# Designing a nanobody against a Streptomyces STAS domain protein

The target is a STAS domain-containing protein from Streptomyces. Its binding site combines an acidic helix with neighbouring strands and loops.

Target sequence: MTTPLTLTPGRRPDGTMLLTAVGEIDMTNTEALADALDTTSGPIVLDLTGVAYLDSAGLNVLFTRADRVELVATPLLAPVLTISGLADLTTVHGL

The binder is a nanobody of 121 residues, starting from: EVQLVESGGGLVQPGGSLRLSCAASGFTFSSYIMGWFRQAPGQEREFVAAISRSGVITDYSDSAEGRFTISRDNAKNTVYLQMNSLKPEDTGVYFCARRERRGGLLYWGVWGQGTQVTVSS

Predicted complex (target, then binder):
């Protein structure tokens, strides 16, 4: 059974593409995340503030796209983003 | 042989509608992000719309948002562009494209030959 994940496209006021994720990210749904990120062109902000869980499969999707993906996260995910090294490769905004 | 064939173009008055189709063959259509581009005479090819593999996520240019709708039918290997409220500035050749990912690089690597859309009084 696929872990629930909702992905909603939008735009920030400055025109930057925004993708809002709500739920959990694991190996059962990382193709959907990659698909959504790859559908747009140019810089994109991925809003993870509604994400309760992010495993190594999800981290890998973000690692391979770090050059164009910036993140918005809560303290809940800050340790995994820091320890994985992803916060060294792209901008991660907290609350 | 990988092939994209556009159809549905034509001459239409301002305010009119057209539905473009792009028939895909030679590859697993459902595995690819698809898009539409257009090119007016003397201008560079410009992005119009893109649609995710499942069809759940779409992206539009500012000029297309609210007037054009991209869709796909994976059972028929076809991507569509419904164009409403057409304006003379929409005139151009419309191309279907397949998005490629090689390593970390995203680009539009397979193109059709295009279908002409002309919007005039």
């Amino acid at each position: 059974m696929t872990t629930p994940l909702t992905l909603t496209p939008g735009r920030r006021p400055d025109g930057t593409m925004l993708l809002t994720a709500v739920g959990e990210i694991d190996m059962t749904n990382t193709e959907a995340l990659a698909d959504a990120l790859d559908t747009t062109s140019g810089p994109i902000v991925l809003d993870l503030t509604g994400v309760a869980y992010l495993d190594s499969a999800g981290l890998n999707v973000l690692f391979t796209r770090a050059d164009r993906v910036e993140l918005v996260a809560t303290p809940l995910l800050a340790p995994v983003l820091t320890i994985s090294g992803l916060a060294d490769l792209t901008t991660v905004h907290g609350l | 042989e990988v092939q994209l064939v556009e159809s549905g173009g034509g001459l239409v008055q301002p305010g009119g509608s057209l539905r473009l189709s792009c028939a895909a063959s030679g590859f697993t259509f459902s595995s690819y992000i698809m898009g539409w581009f257009r090119q007016a005479p003397g201008q560079e090819r410009e992005f119009v719309a893109a649609i995710s593999r499942s069809g759940v996520i779409t992206d539009y240019s500012d000029s297309a948002e609210g007037r054009f709708t991209i869709s796909r039918d994976n059972a028929k290997n076809t991507v569509y562009l419904q164009m409403n409220s057409l304006k003379p500035e929409d005139t151009g050749v419309y191309f279907c494209a397949r998005r490629e990912r090689r390593g970390g690089l995203l680009y539009w690597g397979v193109w059709g030959q295009g279908t002409q859309v002309t919007v005039s009084s």

On the target, the helix presents E31, D35, A36, D38 and T39, followed by loop residues T40 and S41. Strands contribute L7, P9, R11 and M17. Numbering is sequential along each chain and follows no antibody scheme.

Every structure and effect described here comes from computer prediction, not from measurement. Each variant is made from the current lead, the best design so far, and compared with it. All replacements are in the binder.

## 1. I57V

I57, in the binder's CDR2 loop, rests against target P9, A36 and T39. Is shortening it to valine favourable for binding?

It looks neutral in the prediction, so the starting design remains the lead. V57 keeps A36 and T39 but lets go of P9, while binder R53 gains a salt bridge to target E31. The extra carbon of isoleucine seems dispensable here.

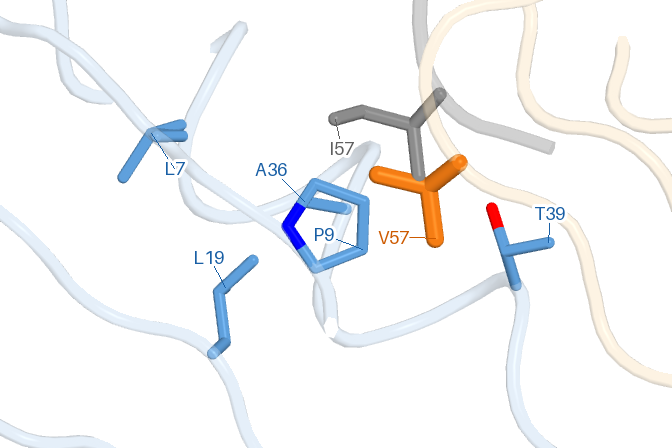
I57V beside target L7, P9, A36 and T39, with the old side chain gray, the new one orange and target residues blue. Only one of the repeated predictions is pictured each time, with dashes for its possible hydrogen bonds; the description keeps to bonds found in a majority of the models.

## 2. R53S

R53 in CDR2 lies against target D35, forming a salt bridge and a backbone hydrogen bond with it, and also bonds to the backbone of target E31. What does R53S do to the strength of the complex?

It is predicted to strengthen it, and this variant becomes the current lead. S53 keeps the backbone bond and adds a side-chain hydrogen bond to D35. Elsewhere, binder I33 meets target D35, binder V56 meets P9, and binder D59 bonds to T40. A small polar residue may let the surfaces settle closer, outweighing the lost salt bridge.

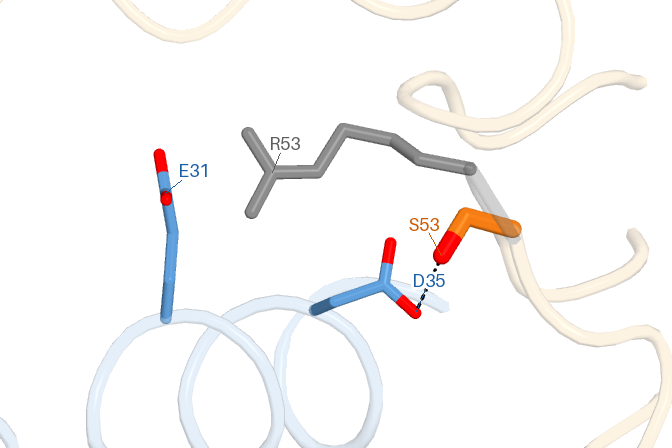
R53S with target E31 and D35.

## 3. L105E+L106V

In CDR3, L105 has no lasting contact with the target, while L106 leans on target D38. If only better binders are worth keeping, does L105E+L106V qualify?

It doesn't; predicted binding is flat, and both leucines stay. E105 finds no steady partner and V106 still touches D38, so this contact apparently tolerates a shorter side chain. Binder V56 loses target P9, and binder D59 loses its hydrogen bond to T40.

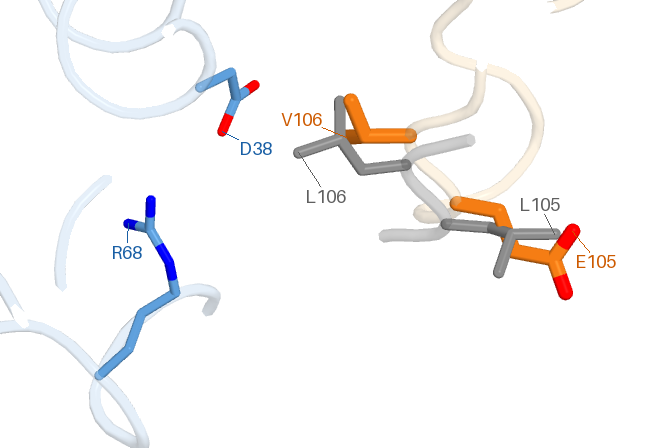
L105E+L106V with target D38 and R68.

## 4. R99Y

R99 in CDR3 donates a hydrogen bond to the backbone of target D38. Can the R99Y variant out-bind the current lead?

No, it is predicted to fall far short, with no reliable binding arrangement. A rigid aromatic side chain probably cannot reproduce arginine's flexible reach to the end of the helix.

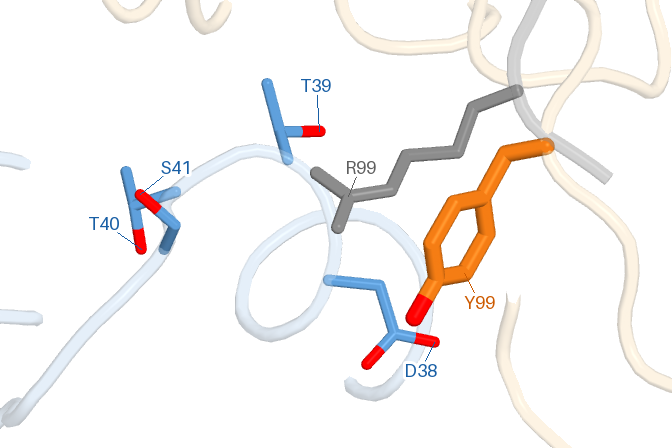
R99Y with target D38, T39, T40 and S41.

## 5. I33L

I33 in CDR1 sits against target D35, D38 and T39. Is its isomer leucine favourable or unfavourable for binding?

Strongly unfavourable, according to the prediction, which no longer places the nanobody with any certainty. The two residues are equal in size but branch differently, which suggests that shape matters here.

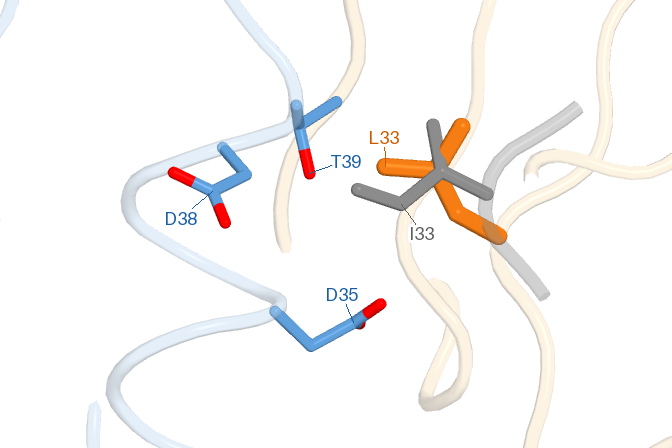
I33L with target D35, D38 and T39.

## 6. V56I

V56 in CDR2 touches target P9. How does V56I affect the strength of the complex?

Nothing notable happens to the computed strength, and the lead is unchanged. I56 contacts target L7 instead of P9, apparently trading one nonpolar contact for another of similar worth.

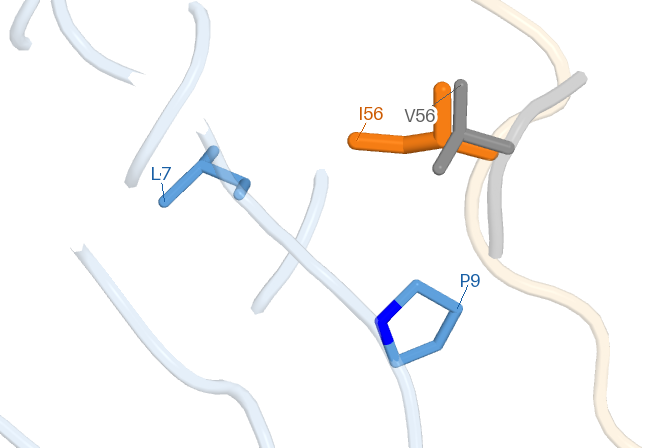
V56I with target L7 and P9.

## 7. I33N

Binder I33 offers only hydrocarbon to target D35, D38 and T39. Does the polar replacement I33N earn a place by improving binding?

It doesn't; modelled binding stays level, so I33 remains. N33 hydrogen-bonds to the backbone of target D35, binder R101 gains a salt bridge to D35, and binder D59 reaches M17. However, binder S53 loses its backbone bond to D35 and binder R99 its bond to D38. Gains and losses may cancel.

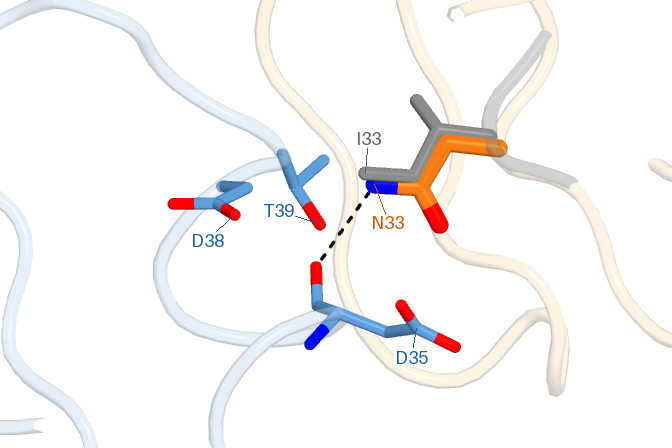
I33N with target D35, D38 and T39.

## 8. S53K

Binder S53 bonds to target D35 through both backbone and side chain. Can S53K, which puts a positive charge by this acid, beat the current lead?

No, its predicted binding is weaker. K53 keeps the backbone bond and lies against D35, but forms no salt bridge. The contacts that binder I33, V56 and D59 gained with serine disappear. Like arginine, lysine seems too long for a close fit.

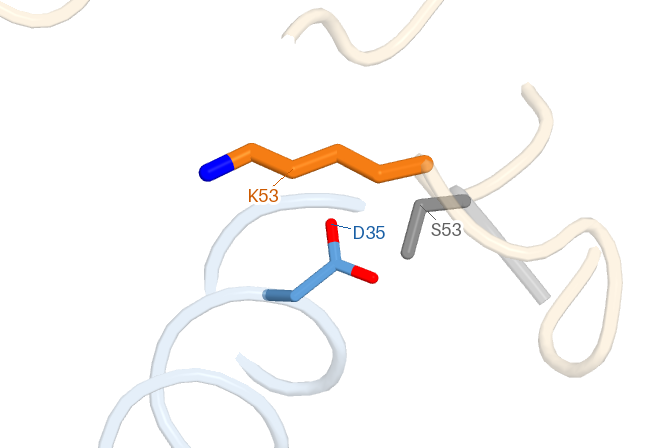
S53K with target D35.

## 9. R99S

Binder R99 reaches the backbone of target D38 with a long, charged side chain. Is the short, polar serine of R99S favourable for binding?

It is computed to be very unfavourable, and no dependable complex emerges. Serine can donate a hydrogen bond, but it lacks the length and charge that may matter here.

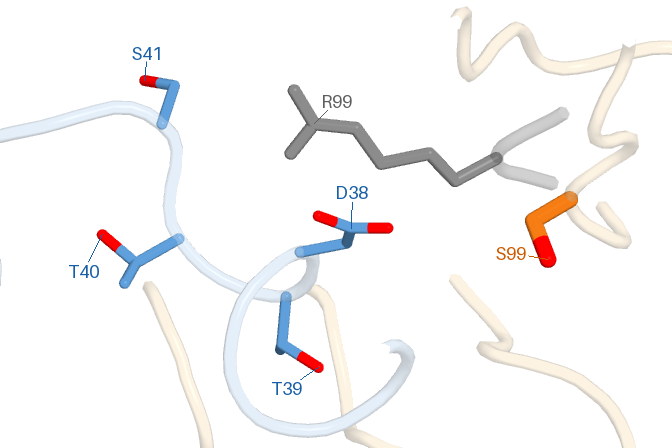
R99S with target D38, T39, T40 and S41.

## 10. S52Y

S52 in CDR2 is tucked against target T39. What does the bulk of S52Y do to the complex?

It greatly weakens predicted binding and leaves the nanobody's position uncertain. There is probably too little room against the helix for an aromatic ring.

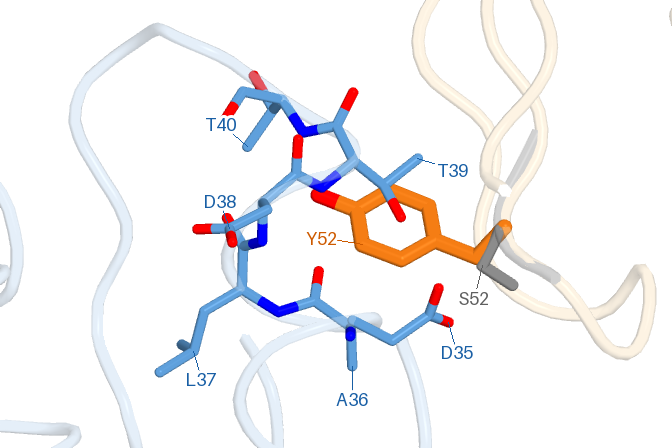
S52Y laid onto the current lead's pose, with target D35, A36, D38 and T39.

## 11. I33L+S53R

Binder I33 touches target D35, D38 and T39, and binder S53 hydrogen-bonds to D35. On a budget reserved for improvements, does I33L+S53R qualify?

It doesn't; expected binding drops sharply, with no trustworthy pose. Leucine at 33 and arginine at 53 are each disfavoured separately, and restoring the arginine does not rescue the leucine.

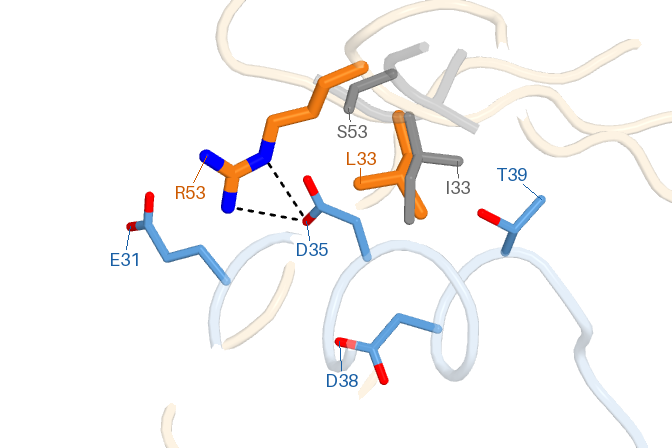
I33L+S53R with target E31, D35, D38 and T39.

## 12. D59F

D59 in CDR2 forms a salt bridge with target R11, and both touches and hydrogen-bonds to T40. Can the D59F variant bind more tightly than the current lead?

No, it falls short in the prediction. The ring spreads across target P9, M17, T39, T40 and I44, but the salt bridge and hydrogen bond are gone. Broader packing apparently does not repay the loss of well-matched polar partners.

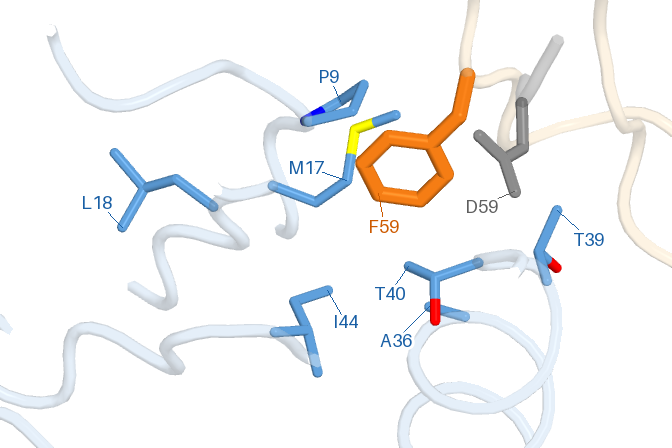
D59F with target P9, M17, T39, T40 and I44.

## 13. I33Y+S52T

Binder I33 and S52 both touch target T39, and I33 also meets D35 and D38. Is enlarging both with I33Y+S52T favourable or unfavourable?

Highly unfavourable for modelled binding, with no clear docking arrangement. Crowding against the helix is plausible, though this variant cannot show which replacement is responsible.

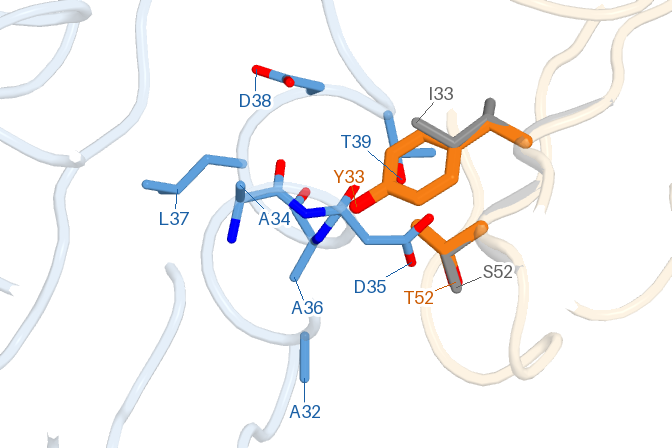
I33Y+S52T laid onto the current lead's pose, with target D35, A36, D38 and T39.

## 14. I33G

Binder I33 covers target D35, D38 and T39. What happens to the complex when I33G removes that side chain?

It is predicted to weaken. G33 makes a backbone hydrogen bond to D35. Binder R99 leaves the D38 backbone to form a salt bridge with D35 and to touch and bond to T39, while binder D59 loses its bond to T40. The rearrangement seems to make up only partly for the missing side chain.

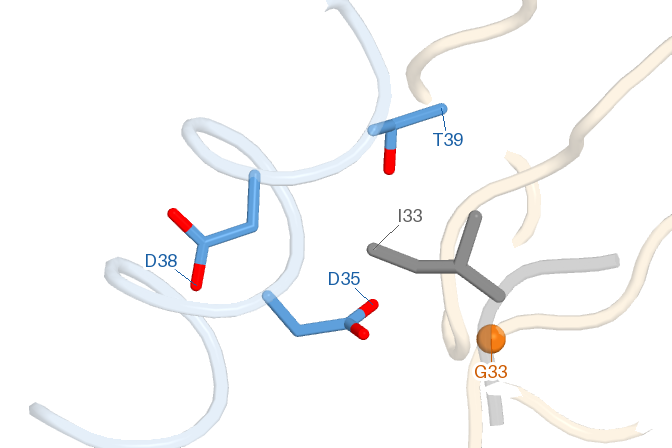
I33G with target D35, D38 and T39.

## 15. I33Y

Here tyrosine replaces binder I33 against target D35, D38 and T39, with binder S52 left alone. Does I33Y make the cut as a better binder?

It doesn't; computed binding falls steeply, and the pose is unresolved. Tyrosine alone is thus enough to cause a loss like that of variant 13, probably through its bulk. The effect of S52T by itself remains unknown.

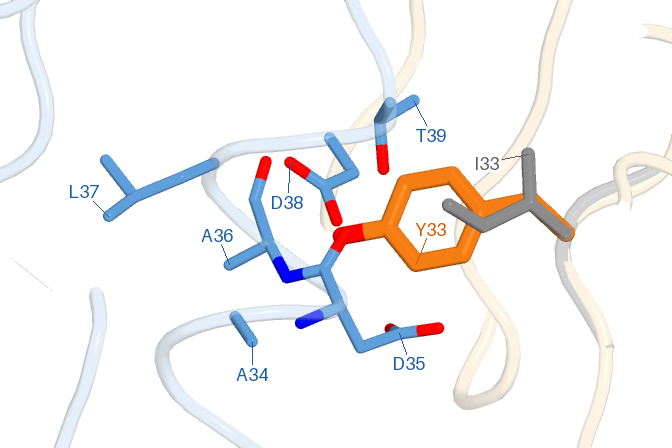
I33Y laid onto the current lead's pose, with target D35, D38 and T39.

## 16. I33P+R101Y

Binder I33 rests on the target helix, while R101 in CDR3 forms a salt bridge with target D38 but lies near the like charge of target R65. Can I33P+R101Y out-bind the current lead?

No, the prediction puts it far behind, without a credible placement. Proline may distort CDR1, and tyrosine cannot keep the salt bridge, but their effects cannot be separated.

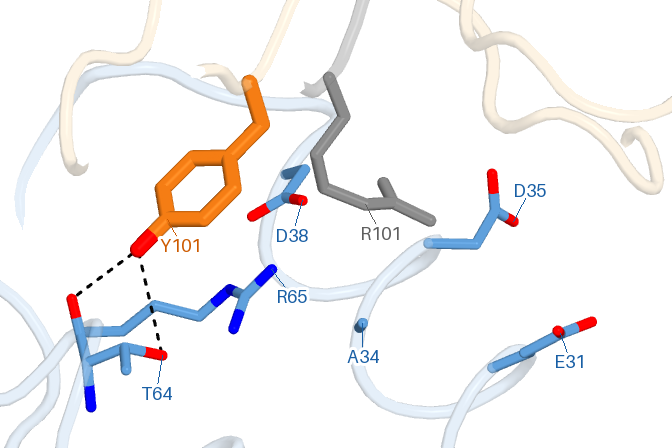
R101Y with target E31, D35, D38 and R65.

## 17. R99L

Binder R99 hydrogen-bonds to the backbone of target D38. Is the nonpolar replacement R99L favourable for binding?

It is predicted to be strongly unfavourable, and no convincing pose remains. Aromatic, small polar and aliphatic residues all fare badly here, suggesting that this lead depends on arginine's reach, charge or support of the CDR3 shape.

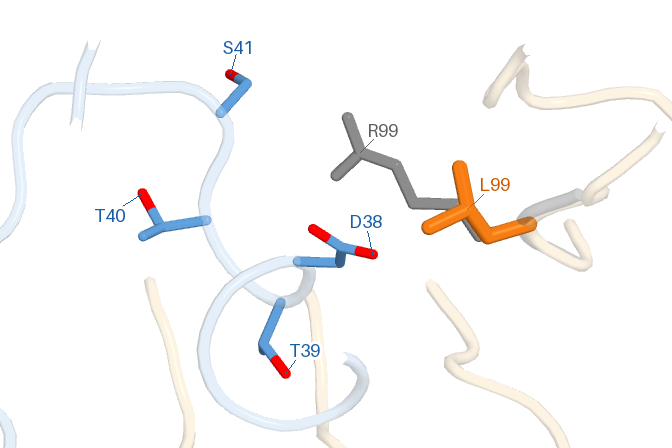
R99L laid onto the current lead's pose, with target D38, T39, T40 and S41.

## 18. V56I+I57V

Binder V56 and I57 both touch target P9, and I57 also meets A36 and T39. What does V56I+I57V do to the strength of the complex?

It strengthens it in the prediction, and the pair joins R53S in the current lead. I56 reaches target L7, V57 keeps A36 and T39, and binder D59 gains contact with M17. Each replacement is neutral alone, so the benefit belongs to the combination. Shifting bulk from 57 to 56 may seat the loop better against the strands.

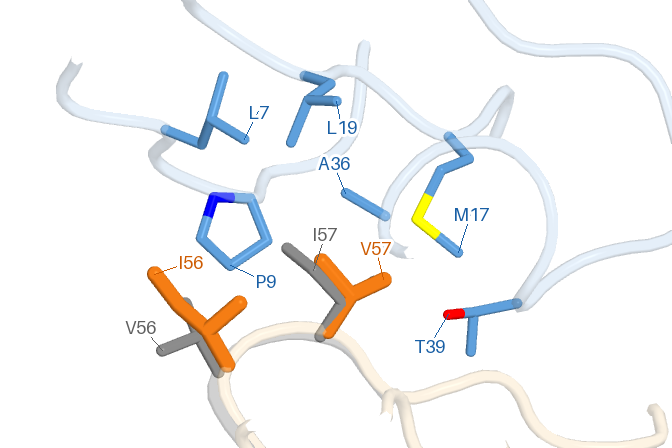
V56I+I57V with target L7, P9, M17, A36 and T39.

## 19. I33N

In the current lead, binder I33 still lies against target D35, D38 and T39. Does I33N qualify as an improvement in this setting?

It qualifies; predicted binding goes up, and the replacement is kept. N33 touches target D35 and hydrogen-bonds to its backbone. Binder R101 gains a salt bridge to D35, binder S53 settles against D35, and binder D59 meets T39. In exchange, binder S52 loses T39, S53 its backbone bond to D35, and R99 its bond to D38.

The same replacement is neutral in variant 7, so its value appears to depend on the changes at 56 and 57. The contacts, largely similar in both cases, do not fully explain why.

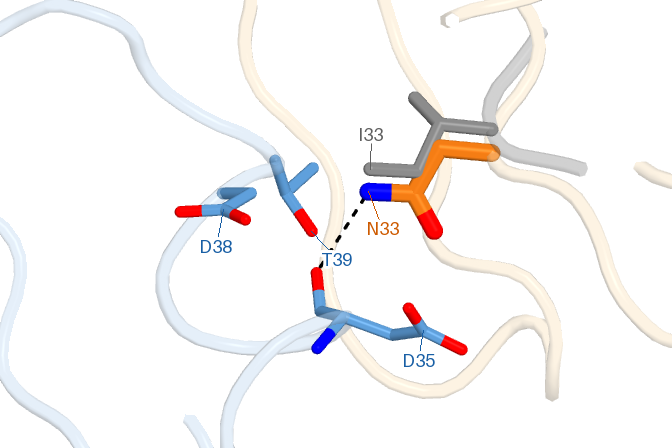
I33N with target D35, D38 and T39.

## What this target wants from a binder

The best design carries I33N+R53S+V56I+I57V and is predicted to bind far better than the start, with a confidently modelled interface.

Final sequence: EVQLVESGGGLVQPGGSLRLSCAASGFTFSSYNMGWFRQAPGQEREFVAAISSSGIVTDYSDSAEGRFTISRDNAKNTVYLQMNSLKPEDTGVYFCARRERRGGLLYWGVWGQGTQVTVSS

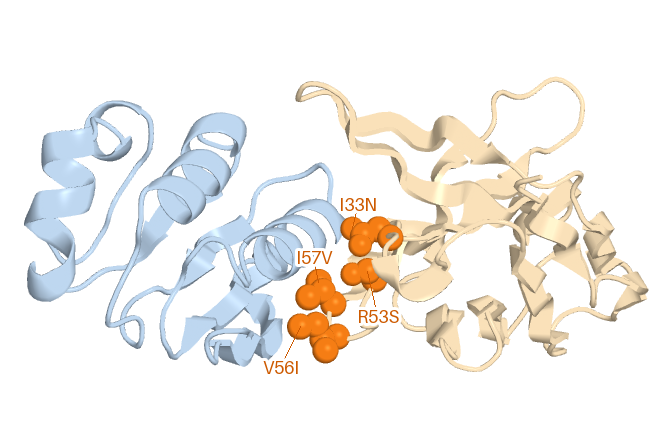
The whole final complex, with the target pale blue, the binder pale orange and side chains that differ from the start as orange spheres.

Along the acidic helix, the predictions favour compact polar residues backed by a longer, positively charged one. Binder N33 and S53 hydrogen-bond to target D35, while binder R101 forms salt bridges with E31, D35 and D38 despite nearby R65. Binder L106 adds packing against D38.

Towards the strands, they favour branched nonpolar residues chosen together: binder I56 on target L7, and binder V57 on A36 and T39. Asparagine at 33 helps only once this pair is present. Binder position 59 does better with aspartate, paired with target R11 and T40, than with phenylalanine.

The predictions argue against leucine, tyrosine or glycine at binder position 33, long basic residues at 53, and tyrosine at 52. They also favour keeping R99: it has no steady target contact in the final design, but every replacement tried, each with I33 still present, greatly lowers predicted binding.